User: The target is CopZ, a copper chaperone from Clostridia, and the binder is a 63-residue minibinder.

Target sequence: MKEMGCHCGGGLDQPREVTLKVAGMSCKHCQKAVEDALKNLEGVKDVQINLEQGIVKVKYNPIEVGLQEFKKAIEDAGYEVL

Starting binder: SEEEDEDMKEYIALRKKIARKMKEVKKKGENISFEEITKEFEDKREKFEDLFKEMKELFEENN

What does the site look like?

Expert: It includes target loop residues G10 to D13, E42 and N61 to G66, strand residue R16, and helical residues L67, Q68, E69, K72 and D76. Nonpolar L12, P62 and I63 sit among many charged side chains, facing the binder's helices 1 and 4. All structures and binding effects here are computed, and none is measured.

Substituted residues are always the binder's, and the residues they touch are the target's. Each variant is compared with the reference, the best design so far.

User: In helix 1, D5 forms a salt bridge with K72 near the like-charged D76, and A19 rests against I63. Is D5E with A19V likely to gain or lose affinity?

Expert: It is likely to lose a great deal. The variant cannot be placed reliably on the target. Branched valine may crowd I63, or the longer glutamate may misalign the salt bridge.

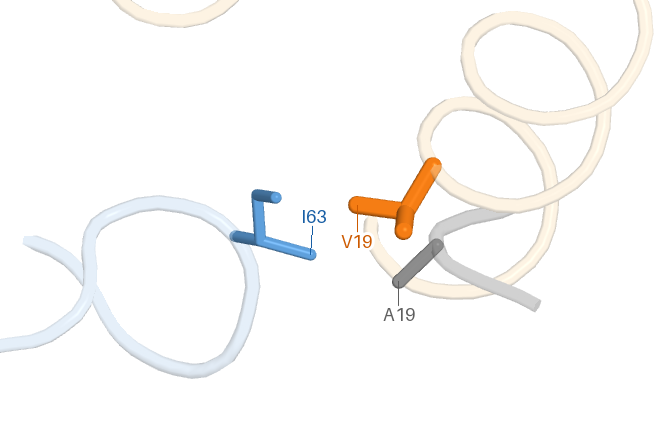
A19V beside target I63, with the old side chain gray, the new one orange and target residues blue, as in all close-ups. Only one of the repeated predictions is pictured each time, with dashes for its possible hydrogen bonds; the description keeps to bonds found in a majority of the models.

User: A19 and K23, a turn apart, both touch I63. Is A19L with K23R worth making?

Expert: Probably not; binding is predicted to fall sharply, with no dependable pose. Position 19 may lack room for leucine, though the pair cannot be separated here.

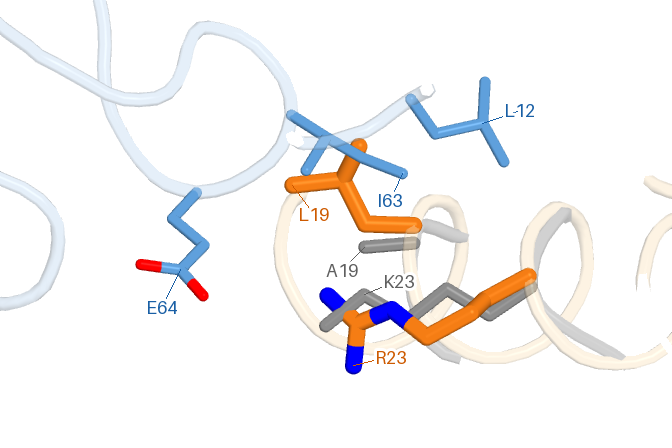
K23R and A19L, laid onto the earlier pose, with target L12, I63 and E64.

User: R15 hydrogen-bonds to the P62 backbone, lies along I63, E64 and V65, and pairs with E69. D50, in helix 4, grazes Q68. How does R15I with D50N alter the interaction?

Expert: The predicted interaction is greatly diminished, and the pose is uncertain. Isoleucine can supply neither arginine's charge nor its side-chain hydrogen bonds, a plausible cause.

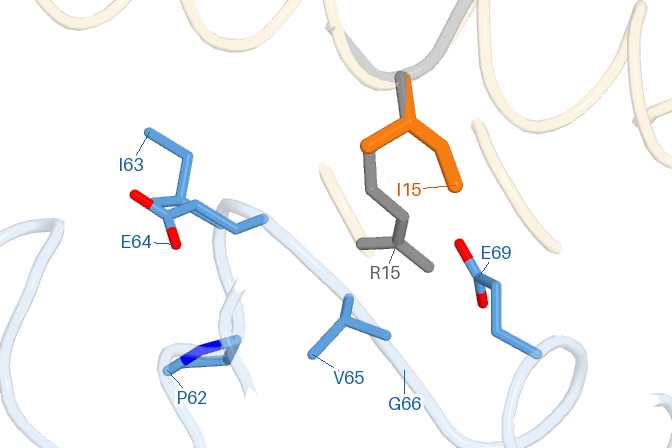
R15I, laid onto the earlier pose, with target P62 to G66 and E69.

User: M8 lies against E69 and K72, and I12 against E69. Assess M8D with I12S.

Expert: A large loss of affinity is likely. D8 makes a salt bridge with K72 but leaves E69, which S12 only brushes. The new charge pair apparently cannot replace nonpolar cover over the target helix.

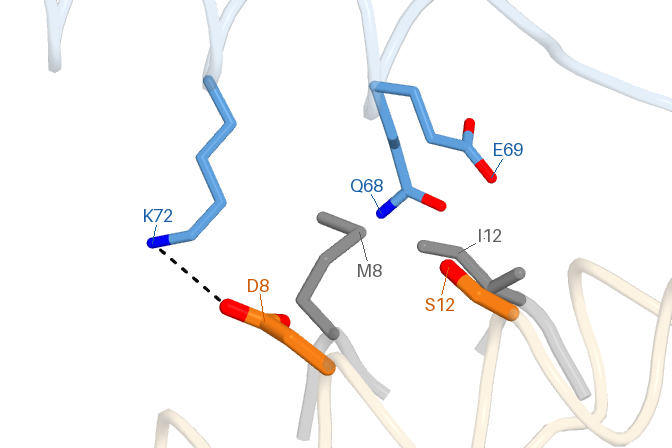
M8D and I12S with target Q68, E69 and K72.

User: In helix 4, E54 skims P62, V65 and G66, while L58 sits against P62. Is E54Q with L58W worthwhile?

Expert: Probably not; a steep fall in binding is predicted. No trustworthy pose emerges, perhaps because tryptophan is too bulky beside P62.

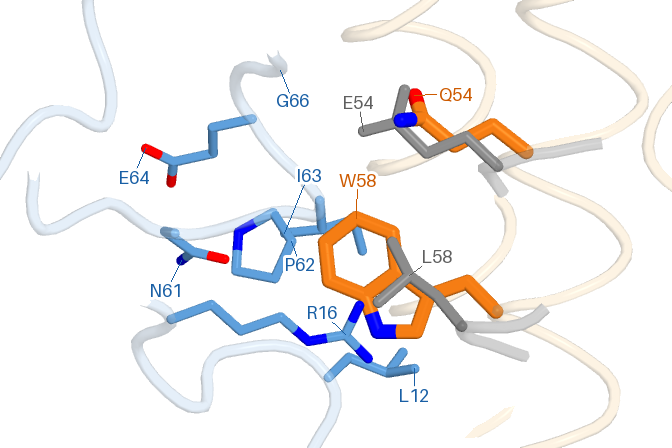
L58W and E54Q with target L12, R16, N61 to E64 and G66.

User: I12 touches E69, and E54 lies at the edge of the P62 loop. What do I12L and E54R do?

Expert: They greatly diminish the predicted interaction and leave the pose unresolved. Either the altered branching or the charge reversal could matter; the contacts do not say which.

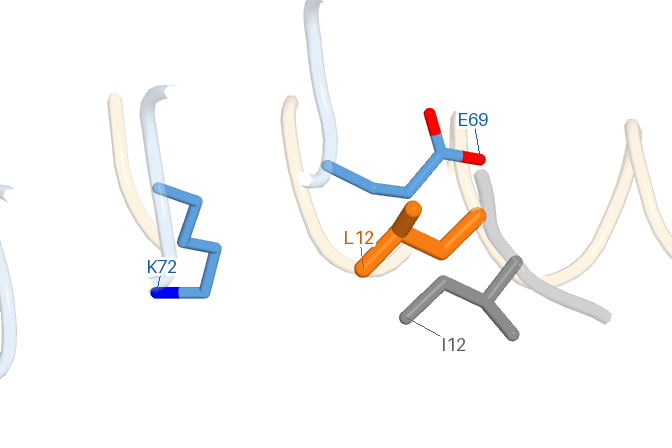
I12L with target E69 and K72.

User: K26, in helix 1, leans on L12, and D50 grazes Q68. Does K26M with D50I gain or lose affinity?

Expert: It is likely to gain. M26 keeps the L12 contact, and I50 settles against Q68. Methionine may suit a leucine neighbor better than charged lysine does, while isoleucine adds packing, but neither is tested alone. Both carry forward into the new reference.

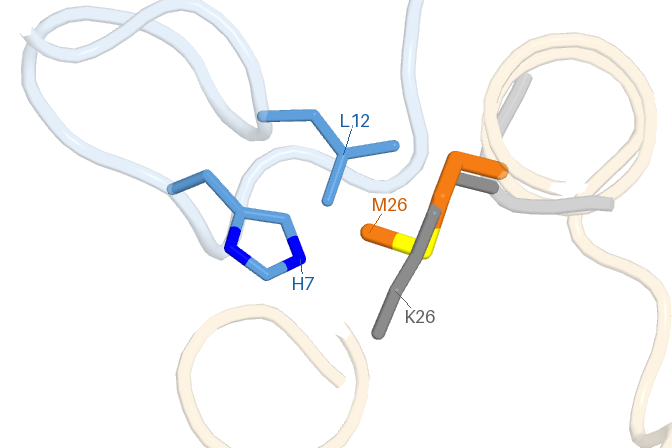
K26M with target H7 and L12.

User: In this reference, M22 lightly touches L12 and I63, E54 skims G66 and L67, and M55 skims P62 and I63. Are M22I, E54Y and M55F worth it?

Expert: Probably not; binding is expected to drop heavily. Y54 meets P62 and hydrogen-bonds to its backbone, F55 meets I63, and binder K23 pairs with E64. However, I22 only grazes L12, binder M8 leaves E69, and I50 leaves Q68. The two rings may shift the binder at the expense of existing packing.

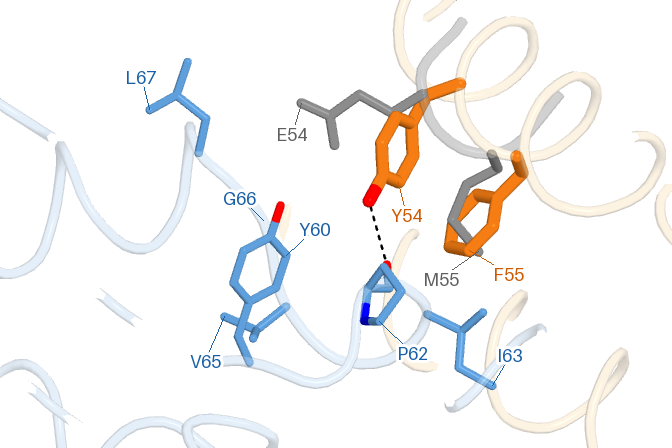
E54Y and M55F with target Y60, P62, I63 and V65 to L67.

User: D5 pairs with K72, and R15 links the P62 backbone to E69. State the effect of D5Q with R15H.

Expert: The modelled interaction is much diminished. Q5 makes no lasting contact. H15 hydrogen-bonds to E69 and the I63 backbone, but its position no longer supplies a salt bridge. Binder K16 also loses E42, and M8 and Y11 lose E69. New contacts from binder I12 to K72 and K23 to E64 seem too little compensation.

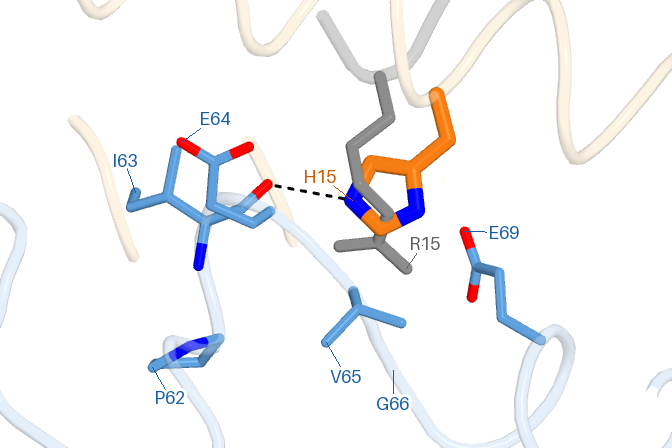
R15H with target P62 to G66 and E69.

User: A19 rests against I63, and F59, in helix 4, has no steady contact. Assess A19L with F59I.

Expert: It is likely to lose much of its affinity. L19 only brushes L12, P62 and I63, and I59 stays clear. Binder R15 gains the V65 backbone and L58 reaches R16, but M8 leaves Q68 and E69. Every enlargement of A19 has accompanied a loss, suggesting that alanine permits a close approach.

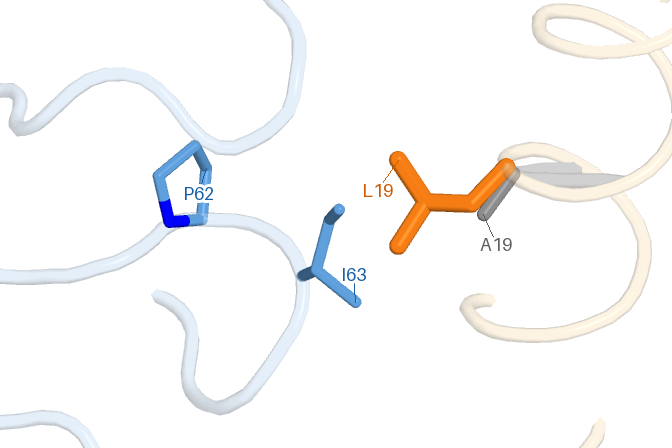
A19L with target P62 and I63, the old binder laid onto the new pose.

User: D5 pairs with K72, I50 touches Q68, and K28, in helix 1, makes no steady contact. Should I try D5E, K28N and I50D?

Expert: Probably not; a large fall in binding is predicted. E5 loses the salt bridge despite keeping its charge, so length may matter. D50 hydrogen-bonds to Q68, and N28 stays clear. Binder R15 gains I63, but M8 loses E69.

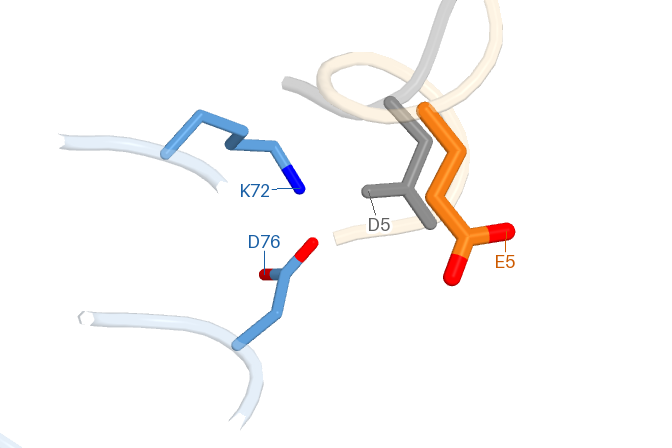
D5E with target K72 and D76.

User: R15 spans the P62 backbone and E69, K23 touches I63, and E61, in helix 4, forms a salt bridge with R16. How do R15K, K23N and E61Y change things?

Expert: The predicted interaction is severely diminished, with no reliable placement. Lysine keeps the charge but may not reach both partners as arginine's broad tip does. Tyrosine also removes the charge facing R16.

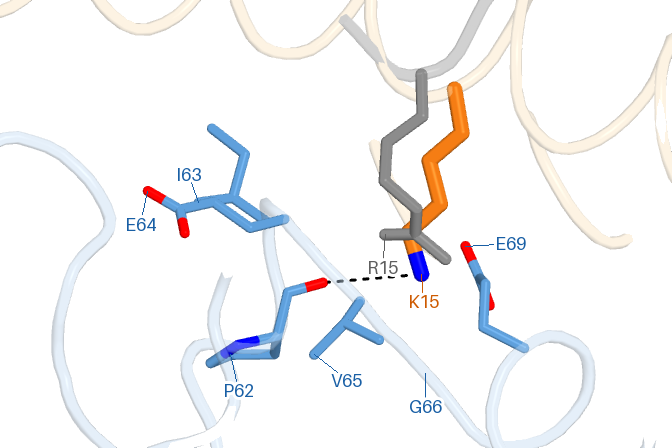
R15K with target P62 to G66 and E69.

User: M8 covers Q68, E69 and K72, and E61 pairs with R16. Gain or loss for M8E with E61Q?

Expert: A large loss is likely, and the pose is indeterminate. E8 would put negative charge beside E69, while neutral Q61 cannot form a salt bridge. Either could contribute.

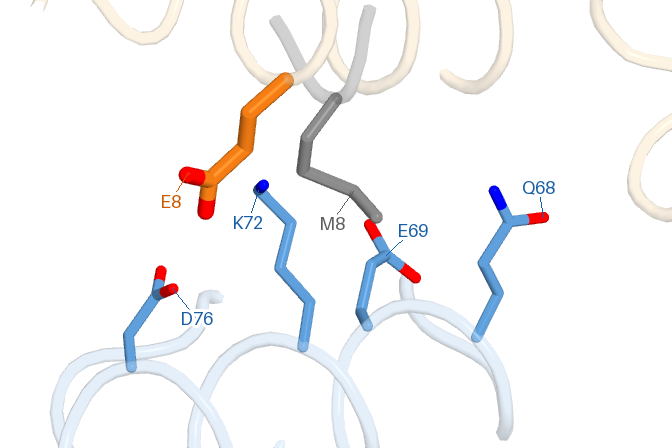
M8E with target Q68, E69, K72 and D76.

User: M8 and R15 both meet E69, and L58 nestles against L12, P62 and I63. Are M8Y, R15Y and L58F worth making?

Expert: Probably not; predicted binding falls steeply and no convincing pose appears. Rigid rings may fit poorly where flexible chains lay, and Y15 lacks the charge for E69.

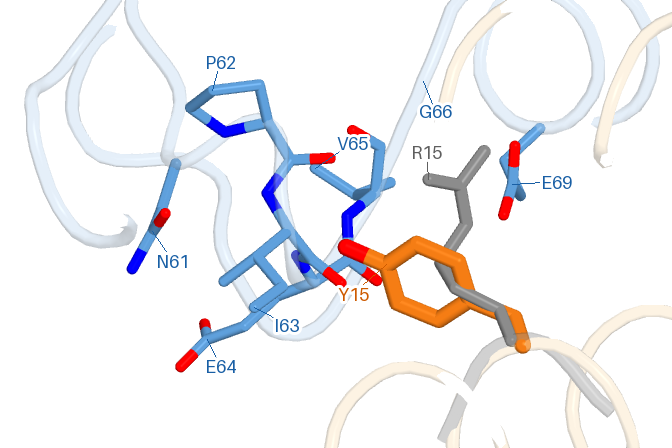
R15Y, laid onto the earlier pose, with target N61 to G66 and E69.

User: D5 pairs with K72, I50 touches Q68, and N62, in helix 4, meets G11 and L12. State the effect of D5G, I50V and N62D.

Expert: The computed interaction is greatly diminished. G5 and V50 only graze their partners, and D62 keeps L12 but loses G11. Binder K23 gains a salt bridge with E64, which seemingly cannot offset three thinned contacts.

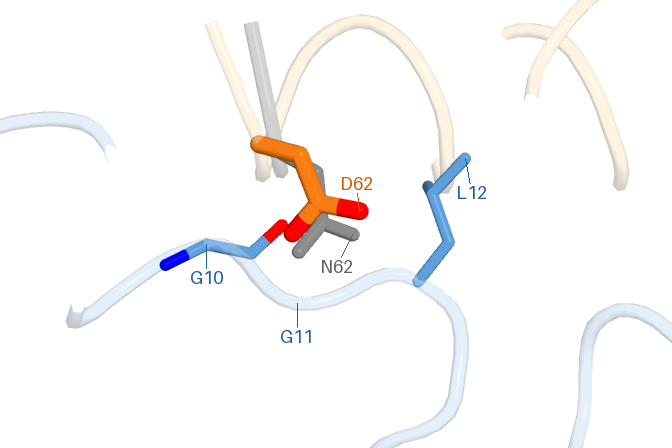
N62D with target G10, G11 and L12.

User: M26 lies against L12, and I50 against Q68. Assess M26K with I50E.

Expert: It is likely to lose affinity, though less drastically than the earlier losses. K26 still touches L12, and E50 hydrogen-bonds to Q68, but binder M8 loses Q68 and L58 loses I63. This fits a preference for nonpolar side chains at one or both positions.

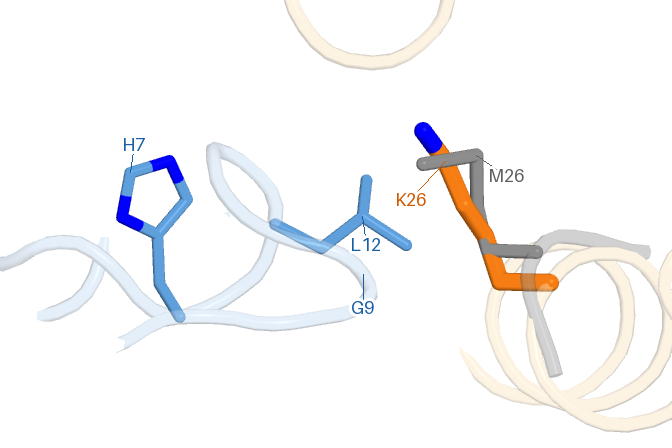
M26K with target H7, G9 and L12.

User: Y11, in helix 1, lies across Q68 and E69, while F59 has no steady contact. Is Y11W with F59W worth it?

Expert: Probably, yes. A gain in binding is predicted. W11 keeps both contacts and adds a hydrogen bond to E69, presumably through its ring NH. W59 makes no steady contact, and binder I50 loses its packing against Q68. The contacts point toward W11, though W59 could help indirectly. Both join the reference.

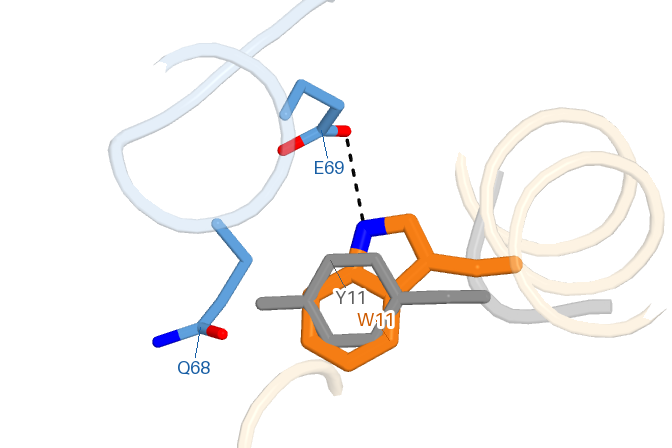
Y11W with target Q68 and E69.

User: M26 touches L12, loop residue G29 has no steady contact, and E61 pairs with R16. What do M26L, G29S and E61K do?

Expert: They greatly diminish the predicted interaction, leaving no credible pose. K61 would face a like charge in R16, although the other two substitutions may also contribute.

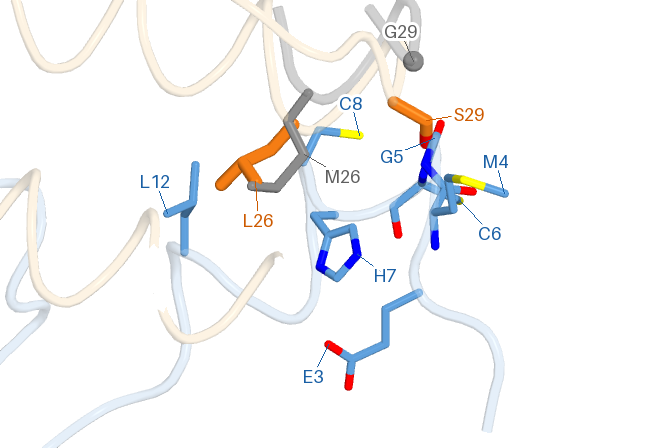
M26L and G29S, laid onto the earlier pose, with target E3 to C8 and L12.

User: K23 now pairs with D13 and touches I63. Neither E2, in helix 1, nor K53, in helix 4, has a steady contact. Assess E2P, K23R and K53D.

Expert: A gain in affinity is likely. R23 keeps I63 and forms salt bridges with both D13 and E64, while P2 and D53 stay clear. Arginine's broad tip may explain the gain, though it is not isolated. Its earlier poor showing may then reflect the accompanying A19L. All three carry forward.

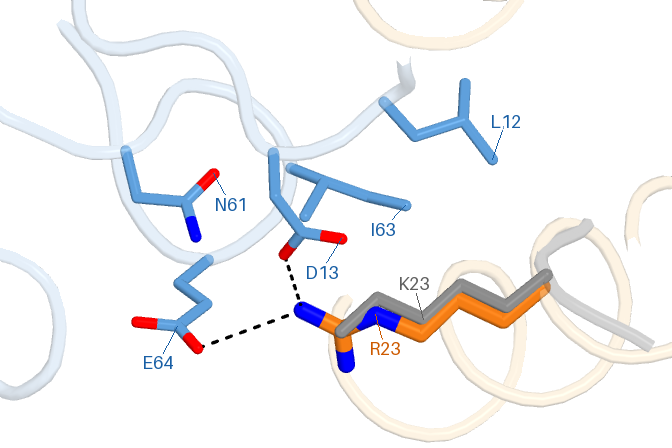
K23R with target L12, D13, N61, I63 and E64.

User: Which design is best overall?

Expert: That variant, which carries E2P, Y11W, K23R, K26M, D50I, K53D and F59W. It is predicted to bind far better than the start, with a confidently modelled interface.

Final binder: SPEEDEDMKEWIALRKKIARKMREVMKKGENISFEEITKEFEDKREKFEILFDEMKELWEENN

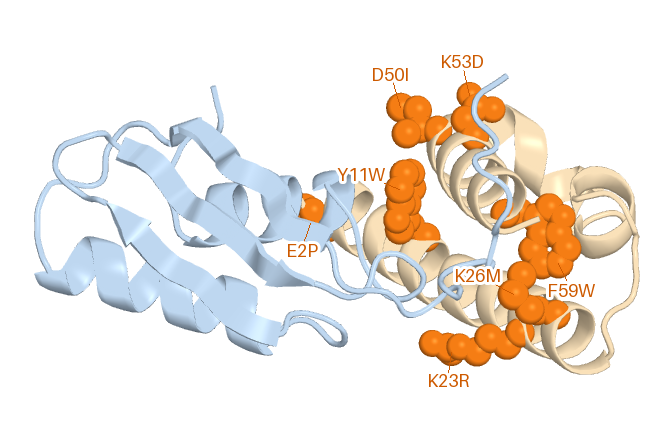
The final complex, with the target pale blue, the binder pale orange and side chains that differ from the start as orange spheres.

User: What does this target want from a binder?

Expert: The predictions favor matched charges around a nonpolar patch, though the substitutions come in groups, so each preference is an inference.

Binder position 15 appears to need arginine, linking the target's P62 backbone to E69. The other favored salt bridges join binder R23 to D13 and E64, K16 to E42, D5 to K72, and E61 to R16. Along the target helix, the predictions favor flexible, nonpolar methionine at binder position 8 and tryptophan at 11, which both covers E69 and hydrogen-bonds to it.

The patch formed by target L12, P62 and I63 suits a small alanine at binder position 19, methionines at 22 and 26, and leucine at 58. In the final model, binder W59 also reaches L12, and N62 hydrogen-bonds to the G11 backbone. Binder I50 belongs to the favored designs, but its Q68 contact seems dispensable.

The predictions argue against enlarging binder positions 19 or 58, placing an acid at 8, replacing R15 or D5 even conservatively, and removing the negative charge at 61. They also disfavor adding bulk at 54 and 55, where new contacts come with the loss of established ones.